# Designing a minibinder against YbhB

The target was YbhB, a UPF0098 protein from Escherichia coli. Its binding site consisted mostly of loops, together with a tryptophan on a strand.

Target sequence: MKLISNDLRDGDKLPHRHVFNGMGYDGDNISPHLAWDDVPAGTKSFVVTCYDPDAPTGSGWWHWVVVNLPADTRVLPQGFGSGLVAMPDGVLQTRTDFGKTGYDGAAPPKGETHRYIFTVHALDIERIDVDEGASGAMVGFNVHFHSLASASITAMFS

Starting sequence of the 63-residue minibinder: GGNEIDIEKLEELFKLLKEEFPELSPDQIEFIIFHAIGDYGEENLTFETAAKLAEEFEEYIKQ

Predicted complex (target, then binder):
């Protein structure tokens, strides 16, 4: 499985467009373009996440959680997580650690460099049975038992 | 600077913020405190400086 982006390059700085629009940051809070290929046989759905493992909370910080993407999905356009694109039937965004659904951009404490890990997971089930209140950890539990493959891009921001 | 964070000060601040902002989770309060340290420095970390960030955070959740 292979993940690419028109907006991101693995190991590079996260562009300003994808930075948070609060907590002292003036980004645009827009989710990046993501596209994937080499999908395993038997894939029935996808999960897409953005996760900061470096947040000083002991549990990281979930910036984006998308579940139940149809098995024929190969691209999320820029702004998919930002209310700029119509959400397909059955696709659900669950709450980030900011407490809202949708993409919340990078906002590390000043003076810190954090990783922002964008991951696509191919699942062997059609649907994760959760509602929009589900945590990144709850979604991660389901991914652990149903993932066939994953791919990631890591962007850095400070 | 290289200032060590006074854990007793952070514990007291956590309690005050949780009392004033009871709908924020423990992880959200920690996130806010560390952002206040980054913005103001430890010497200017007070209930007032952290509470301003907590208010901004709550306004974002309500959108």
């Amino acid at each position: 499985m292979k993940l690419i982006s028109n907006d991101l390059r693995d190991g590079d700085k996260l562009p300003h467009r994808h930075v948070f629009n609060g907590m002292g940051y003036d980004g645009d809070n827009i989710s990046p373009h993501l596209a994937w290929d080499d999908v395993p046989a038997g894939t029935k759905s996808f999960v897409v996440t953005c996760y900061d493992p470096d947040a000083p909370t002991g549990s990281g910080w979930w910036h984006w959680v998308v579940v139940n993407l149809p098995a024929d999905t190969r691209v999320l356009p820029q702004g998919f997580g930002s209310g700029l694109v119509a959400m397909p039937d059955g696709v659900l965004q669950t709450r980030t650690d900011f407490g809202k659904t949708g993409y919340d951009g990078a906002a590390p404490p000043k003076g810190e460099t954090h990783r922002y890990i964008f991951t696509v997971h191919a699942l062997d089930i059609e649907r994760i049975d959760v509602d929009e209140g589900a945590s990144g950890a709850m979604v991660g539990f389901n991914v652990h038992f149903h993932s066939l493959a994953s791919a990631s891009i890591t962007a850095m921001f400070s | 600077g290289g200032n060590e964070i006074d854990i007793e000060k952070l514990e007291e601040l956590f309690k005050l913020l949780k009392e004033e902002f009871p709908e924020l989770s423990p992880d959200q309060i920690e996130f806010i405190i560390f952002h206040a340290i980054g913005d103001y420095g430890e010497e200017n970390l007070t209930f007032e400086t952290a509470a301003k960030l907590a208010e901004e955070f709550e306004e974002y959740i309500k959108q």

The binder met this site with helices 2 and 3, laying aromatic side chains against target M23, W61, F98 and nearby prolines. All structures and changes in binding described here were computed, and none was measured. Each round altered the best design so far, called the reference.

## Round 1: F31N/G38N/E56D/I61Y

On helix 2, binder F31 lay against target M23, W61 and F98, and G38 grazed target K110. On helix 3, E56 hydrogen-bonded to the target M23 backbone, and I61 skirted target F98 to K100.

Relative to the reference, predicted affinity was greatly lowered. No reliable pose emerged, perhaps partly because a small polar asparagine suited the hydrophobic surroundings of position 31 poorly.

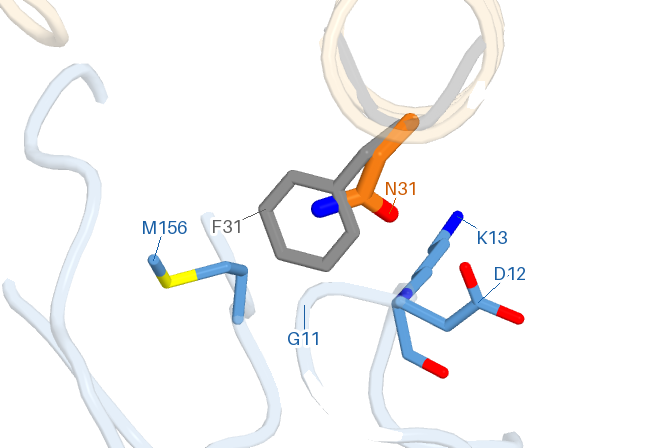
F31N, with the old binder laid onto the new pose, shows the old side chain in gray, the new in orange, and target G11, D12, K13 and M156 in blue. Throughout, dashed lines are the polar contacts of just the one model drawn; only those that persist from model to model count as bonds in the text.

## Round 2: F31M

Binder F31, whose ring touched target M23, W61 and F98, was changed alone.

Predicted association was slightly favored, and this design became the reference. M31 contacted target A55, P56, T57 and W61, while binder F34 gained target P109 and binder L53 and E56 settled against target M23. Flexible methionine probably kept the position hydrophobic while easing the fit of its neighbors.

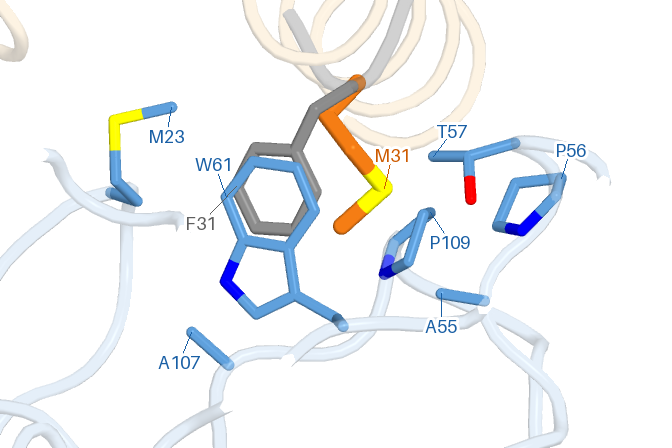
F31M is shown among target M23, A55, P56, T57 and W61.

## Round 3: D27T/Q28T/H35T/E56Q

Binder D27 touched target T57, and E56 touched target M23. Binder Q28 hydrogen-bonded to the target backbone at D97 and F98, as binder H35 did at target A107.

These substitutions were predicted to be severely detrimental to binding. The binder could not be placed with confidence. Threonine may have been too short to preserve the hydrogen bonds from positions 28 and 35.

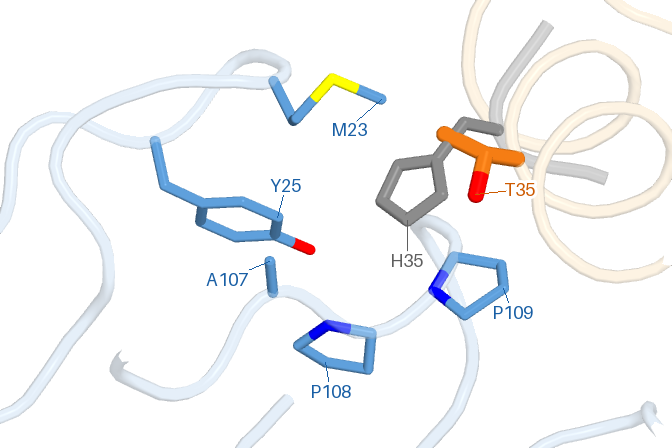
H35T is shown near target M23, A107, P108 and P109.

## Round 4: D27Y/F34I/L53M/Y60L

Binder D27 touched target T57, F34 target P56 and P109, and L53 target M23. Binder Y60 nestled among target F20, F98 and K100 and hydrogen-bonded to target N29 and D104.

Computed affinity fell far below that of the reference, with no dependable pose. Leucine lacks tyrosine's ring and hydroxyl, making Y60L a plausible but unisolated cause.

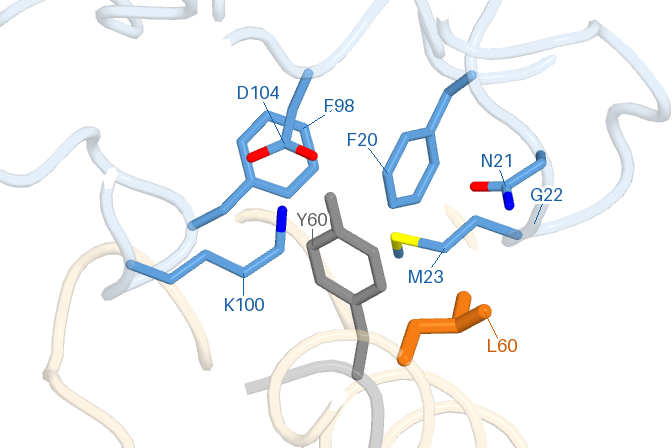
Y60L is shown near target F20, F98, K100 and D104.

## Round 5: N3I/H35W/F57M

Binder H35 lay against target M23, P108 and P109, and binder F57 against target M23, W61 and F98. The binder's loop residue N3 had no stable contact.

Modelled association was strongly favored, and all three substitutions were carried forward. W35 kept the hydrogen bond to the target A107 backbone and reached target W61 and F98, while M57 retained only target M23. Tryptophan offers a ring NH, like histidine, with more nonpolar surface, and may have filled space vacated by F57. The individual contributions were not separated.

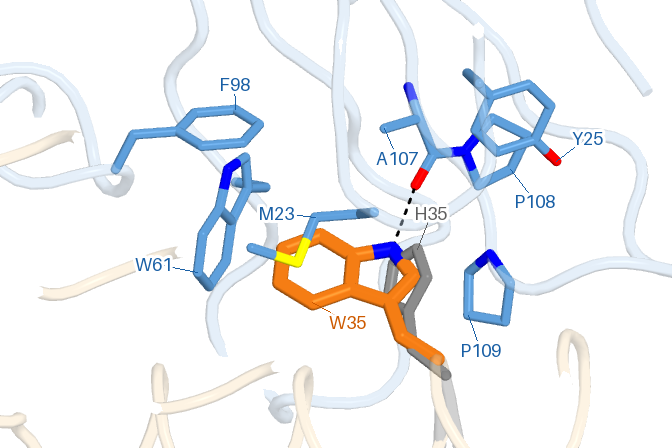
H35W is shown among target M23, W61, F98, A107 and P109.

## Round 6: G2R/F34Y/D39E/L53F

Binder F34 covered target P56 and P109, D39 formed a salt bridge with target K110, and L53 touched target M23. Binder G2 had no lasting partner.

The set was predicted to be slightly beneficial and entered the reference. The new residues kept those same contacts, and binder M57 gained target F98. Larger side chains of similar chemistry may have fitted a little more closely.

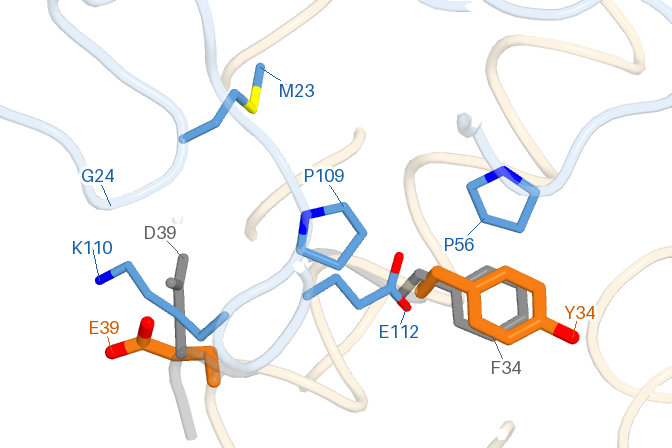
F34Y/D39E is shown with target P56, P109 and K110.

## Round 7: E56K/M57F/K62R

On helix 3, binder E56 touched target G22 and M23, M57 met target M23, W61 and F98, and K62 made no persistent contact.

Predicted affinity was neither raised nor lowered appreciably, so the reference stood. K56 lost the hydrogen bond to the target M23 backbone, while F57 kept methionine's partners. Either that bond mattered little, or new ones from binder Y60 and Q63 compensated.

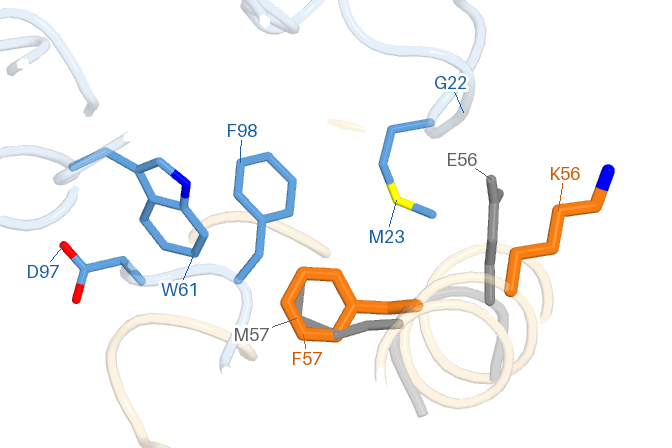
E56K/M57F is shown with target G22, M23, W61 and F98.

## Round 8: E30T

Binder E30, on helix 2, only brushed target P56 and T57.

Modelled association was on par with the reference, which was retained. T30 stayed equally peripheral, suggesting little need for a charge there. A salt bridge appeared between binder R2 and target E112 without evident benefit.

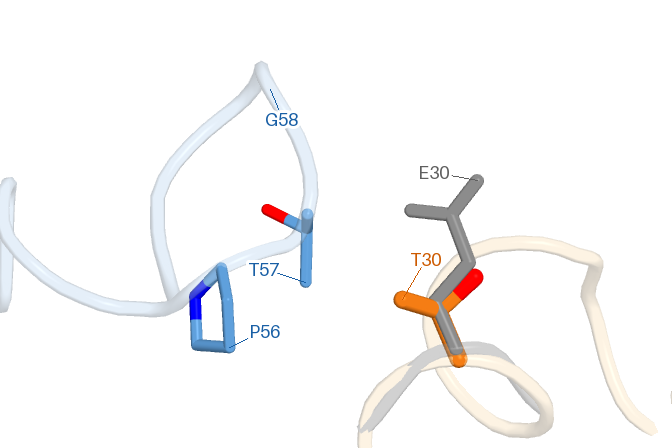
E30T is shown beside target P56, T57 and G58.

## Round 9: G38D/E39V/M57I

Binder G38 and E39 both faced target K110, the latter through a salt bridge. Binder M57 rested on target M23, W61 and F98.

The combination was predicted to be highly detrimental. D38 met target P109 and K110, but V39 lost the salt bridge, I57 kept only target M23, and binder W35 lost target P109. A side chain at position 38 may have displaced helix 2, and branched isoleucine may have lacked methionine's reach.

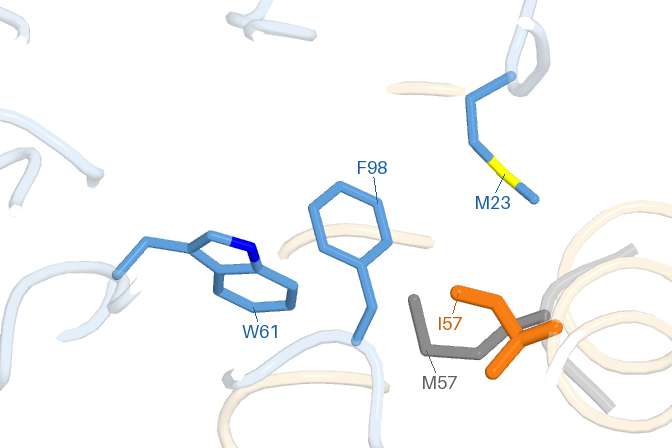
M57I is shown with target M23, W61 and F98.

## Round 10: E11R/D27N/E39Y/E59D

Binder D27 touched target T57, and E39 paired with target K110. Binder E11 on helix 1 and E59 on helix 3 had no regular partners.

Computed affinity was lowered. N27 hydrogen-bonded to target S59, Y39 lay against target G24 and K110 without a salt bridge, and binder M31 lost target P56. These shifts did not single out a cause.

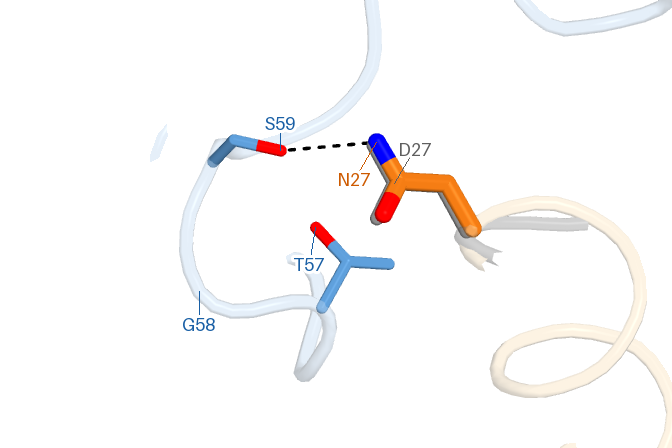
D27N is shown beside target T57, G58 and S59.

## Round 11: E19K/D27N/T46N/E55R

Of these binder residues, only D27 consistently touched the target, at T57.

Predicted association was comparable to that of the reference, and nothing was kept. N27 added a hydrogen bond to target S59, while binder M31 again lost target P56. The effects may have been small or offsetting.

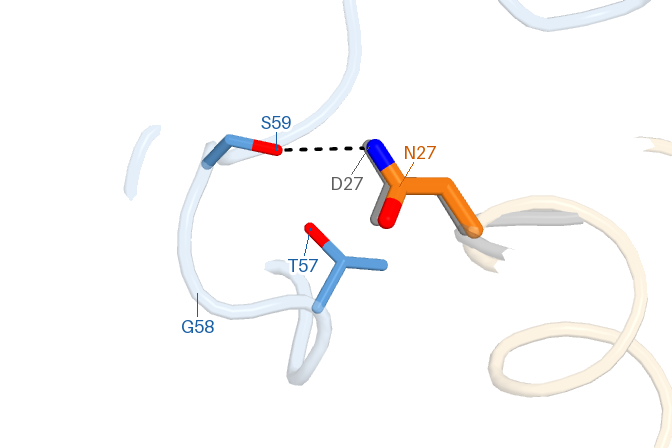
D27N is shown with target T57, G58 and S59.

## Round 12: D27N/E30V/E39Y

Binder D27 and E30 bordered target T57, and E39 paired with target K110.

The substitutions were predicted to be neutral and were not retained. N27 bonded to target S59, V30 stayed marginal, and Y39 touched target G24, so the salt bridge seemed dispensable here. Round 10 shared D27N/E39Y, so its decline may have involved E11R or E59D, though neither made a stable contact.

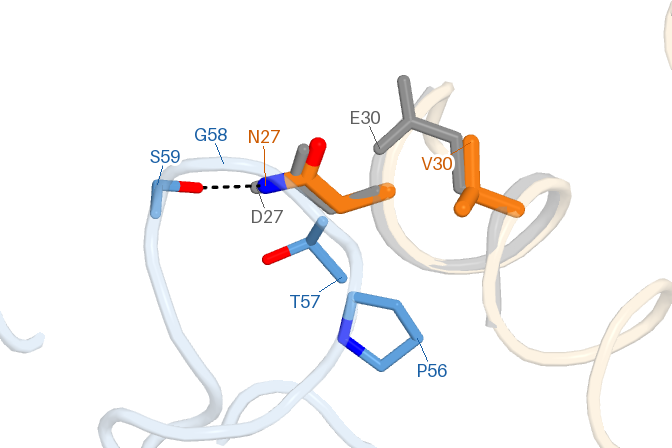
D27N/E30V is shown along target P56, T57, G58 and S59.

## Round 13: R2D/Y34V/W35Y/I61K

Binder Y34 covered target P56 and P109, and W35 spanned target M23, W61, F98 and P109. Binder I61 was peripheral, and R2 had no settled partner.

Predicted affinity dropped. V34 still met both prolines and Y35 kept the bond to the target A107 backbone, but Y35 did not reach target W61 or F98. Losing that aromatic packing probably contributed.

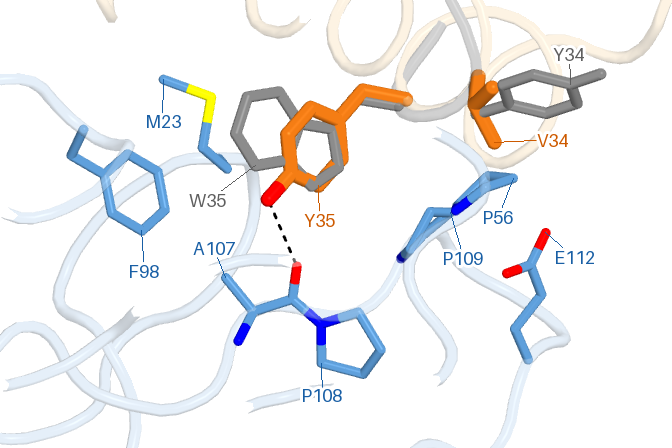
Y34V/W35Y is shown with target M23, P56, F98, A107 and P109.

## Round 14: E30V/M31Q/M57F

Binder M31 sat among target P56, W61 and P109, M57 met target M23, W61 and F98, and binder E30 lay at the rim.

Modelled association was disfavored. Q31 retained only target W61, and binder E39 lost its salt bridge. Because E30V and M57F had each appeared in neutral rounds, polar glutamine in a nonpolar niche was the likeliest cause.

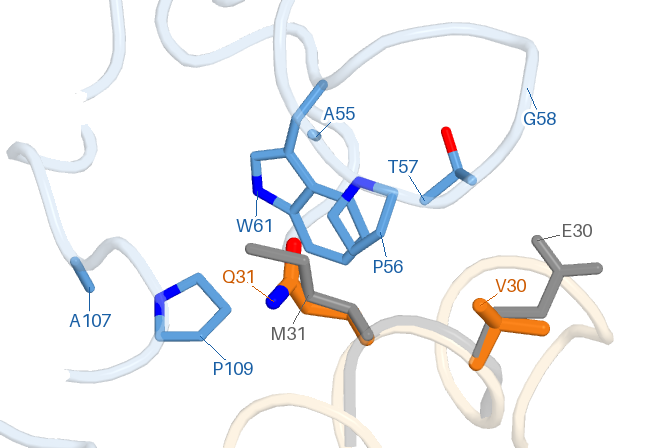
E30V/M31Q is shown with target P56, T57, W61 and P109.

## Round 15: W35M/G38D/E56I/I61W

Binder W35 filled the hydrophobic center and bonded to the target A107 backbone, while E56 bonded to that of target M23. Binder G38 and I61 made only glancing contacts.

The set was predicted to be very harmful to binding, and no trustworthy pose remained. Removing the ring and NH of W35 may have cost an anchor, although G38D had also accompanied the large loss in round 9.

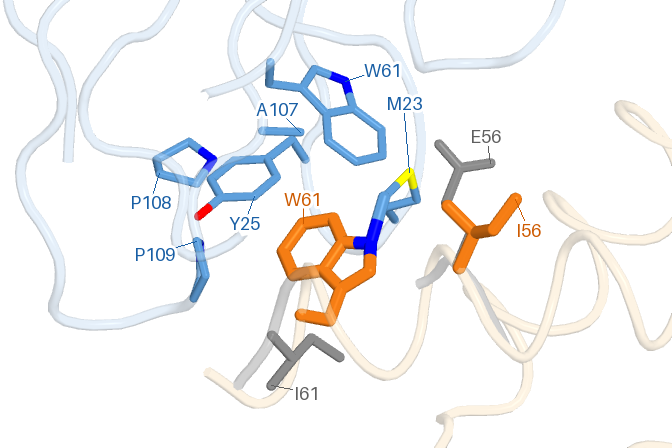
E56I/I61W is shown with the old binder laid onto the new pose, near target M23, Y25, W61 and P109.

## Round 16: D6P/I7K/E19K/E30V

Binder D6, I7 and E19, in or just before helix 1, had no sustained contacts. Binder E30 grazed target P56 and T57.

Computed affinity was essentially unchanged, and the reference stayed. V30 contacted target T57 as binder D27 left it, and binder M57 lost target W61. The substituted positions appeared tolerant.

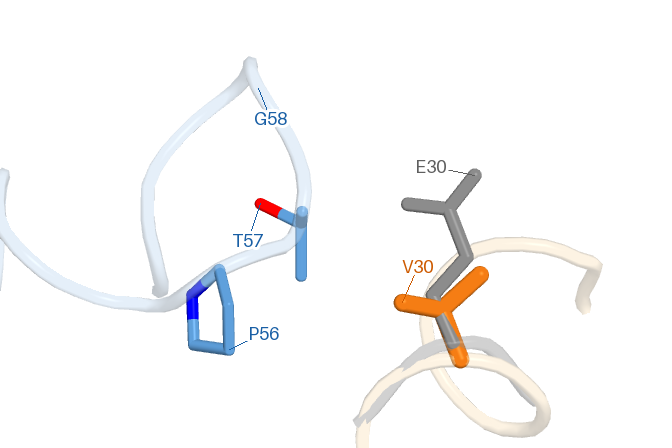
E30V is shown beside target P56, T57 and G58.

## Round 17: Y34F/W35S/G38D/M57F

Binder Y34 lay on target P56 and P109, and G38 near target K110. Binder W35 and M57 shared target M23, W61 and F98.

Predicted association was heavily disfavored, and the pose was uncertain. Serine probably could not fill the space left by tryptophan, but G38D again confounded the interpretation.

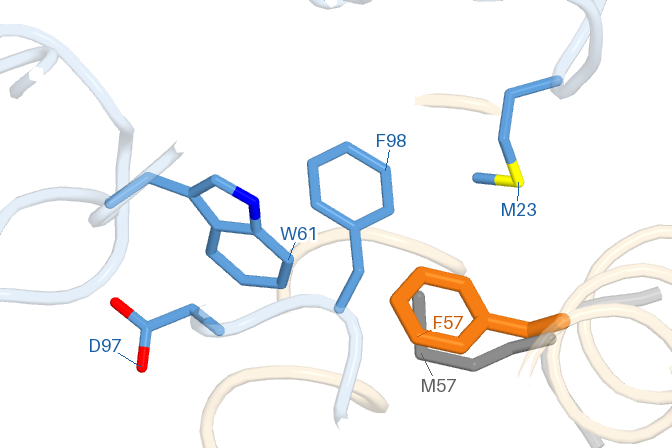
M57F is shown near target M23, W61, D97 and F98.

## Round 18: S25T/D27N/I37A/T46D

Binder D27 touched target T57. Binder S25 and T46 in loops, and I37 on helix 2, had no stable target contacts.

The substitutions were predicted to be beneficial, and all four joined the reference. N27 bonded to target S59, binder R2 to the target D54 backbone, and the binder I3 backbone to target E112. Earlier designs with D27N had not improved, so the other substitutions may have helped indirectly, perhaps by repositioning the N-terminal loop. The contacts did not reveal how.

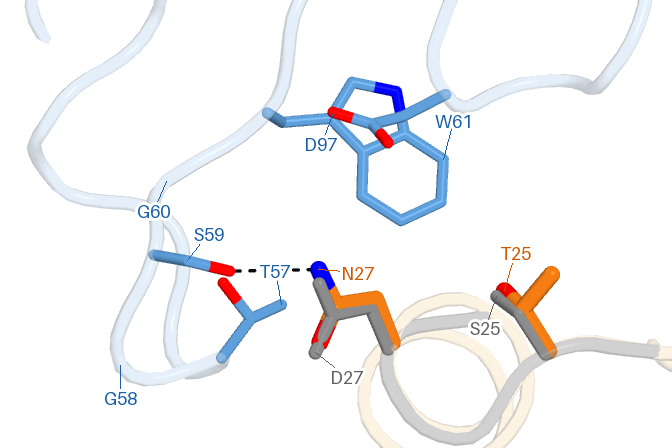
S25T/D27N is shown with target T57, S59, W61 and D97.

## Round 19: I3P/E8K/E30V/E56K

Binder I3 touched target P109 and E112, and E56 bonded to the target M23 backbone. Binder E30 was marginal, and E8 had no consistent contact.

Predicted affinity neither rose nor fell appreciably, leaving the reference in place. P3, lacking a backbone NH, lost the bond to target E112, and K56 lost that to target M23. New contacts, including binder G1 with target G111 and binder R2 with target P56, may have compensated.

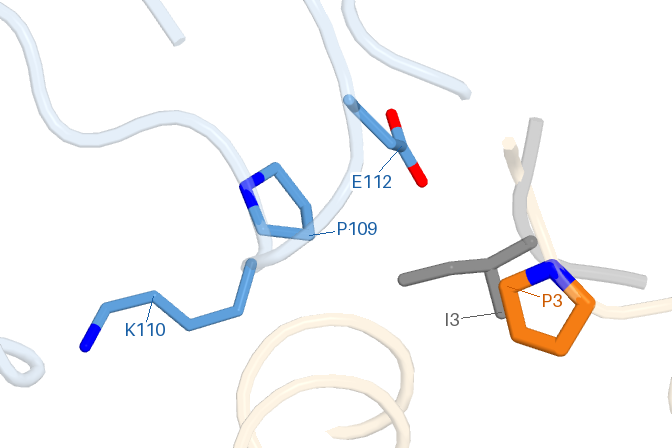
I3P is shown beside target P109, K110 and E112.

## The final design

The best design came from round 18 and was predicted to bind far better than the start. It carried G2R/N3I/S25T/D27N/F31M/F34Y/H35W/I37A/D39E/T46D/L53F/F57M.

Final sequence: GRIEIDIEKLEELFKLLKEEFPELTPNQIEMIIYWAAGEYGEENLDFETAAKFAEEMEEYIKQ

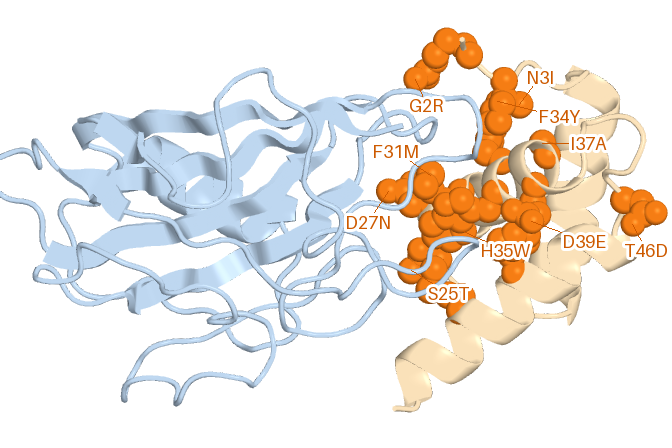
The final complex is shown with the target in pale blue, the binder in pale orange, and side chains that differ from the start as orange spheres.

## What YbhB wanted from a binder

The predictions favored hydrophobic coverage of target M23, W61, F98, P56 and P109, combined with hydrogen bonds to the target backbone. At binder position 35 they favored tryptophan, which supplied both. At 31, methionine was slightly preferred to phenylalanine, the only gain traced to a single substitution. Methionine or phenylalanine suited 57, and the favored designs had aromatic residues at 34 and, from round 6, at 53.

Binder Q28 and Y60 combined packing with hydrogen bonds and appeared worth preserving, although each was replaced only alongside other residues. Around the edge, binder N27 reached target S59, binder R2 and I3 engaged target E112, and binder E39 paired with target K110. Binder positions 3, 30, 39 and 56 nevertheless accepted quite different side chains in neutral rounds.

The predictions disfavored designs with a polar amide at binder position 31, a smaller replacement for tryptophan at 35, or asparagine or aspartate in place of glycine at 38. Each of these cautions rested on combined substitutions.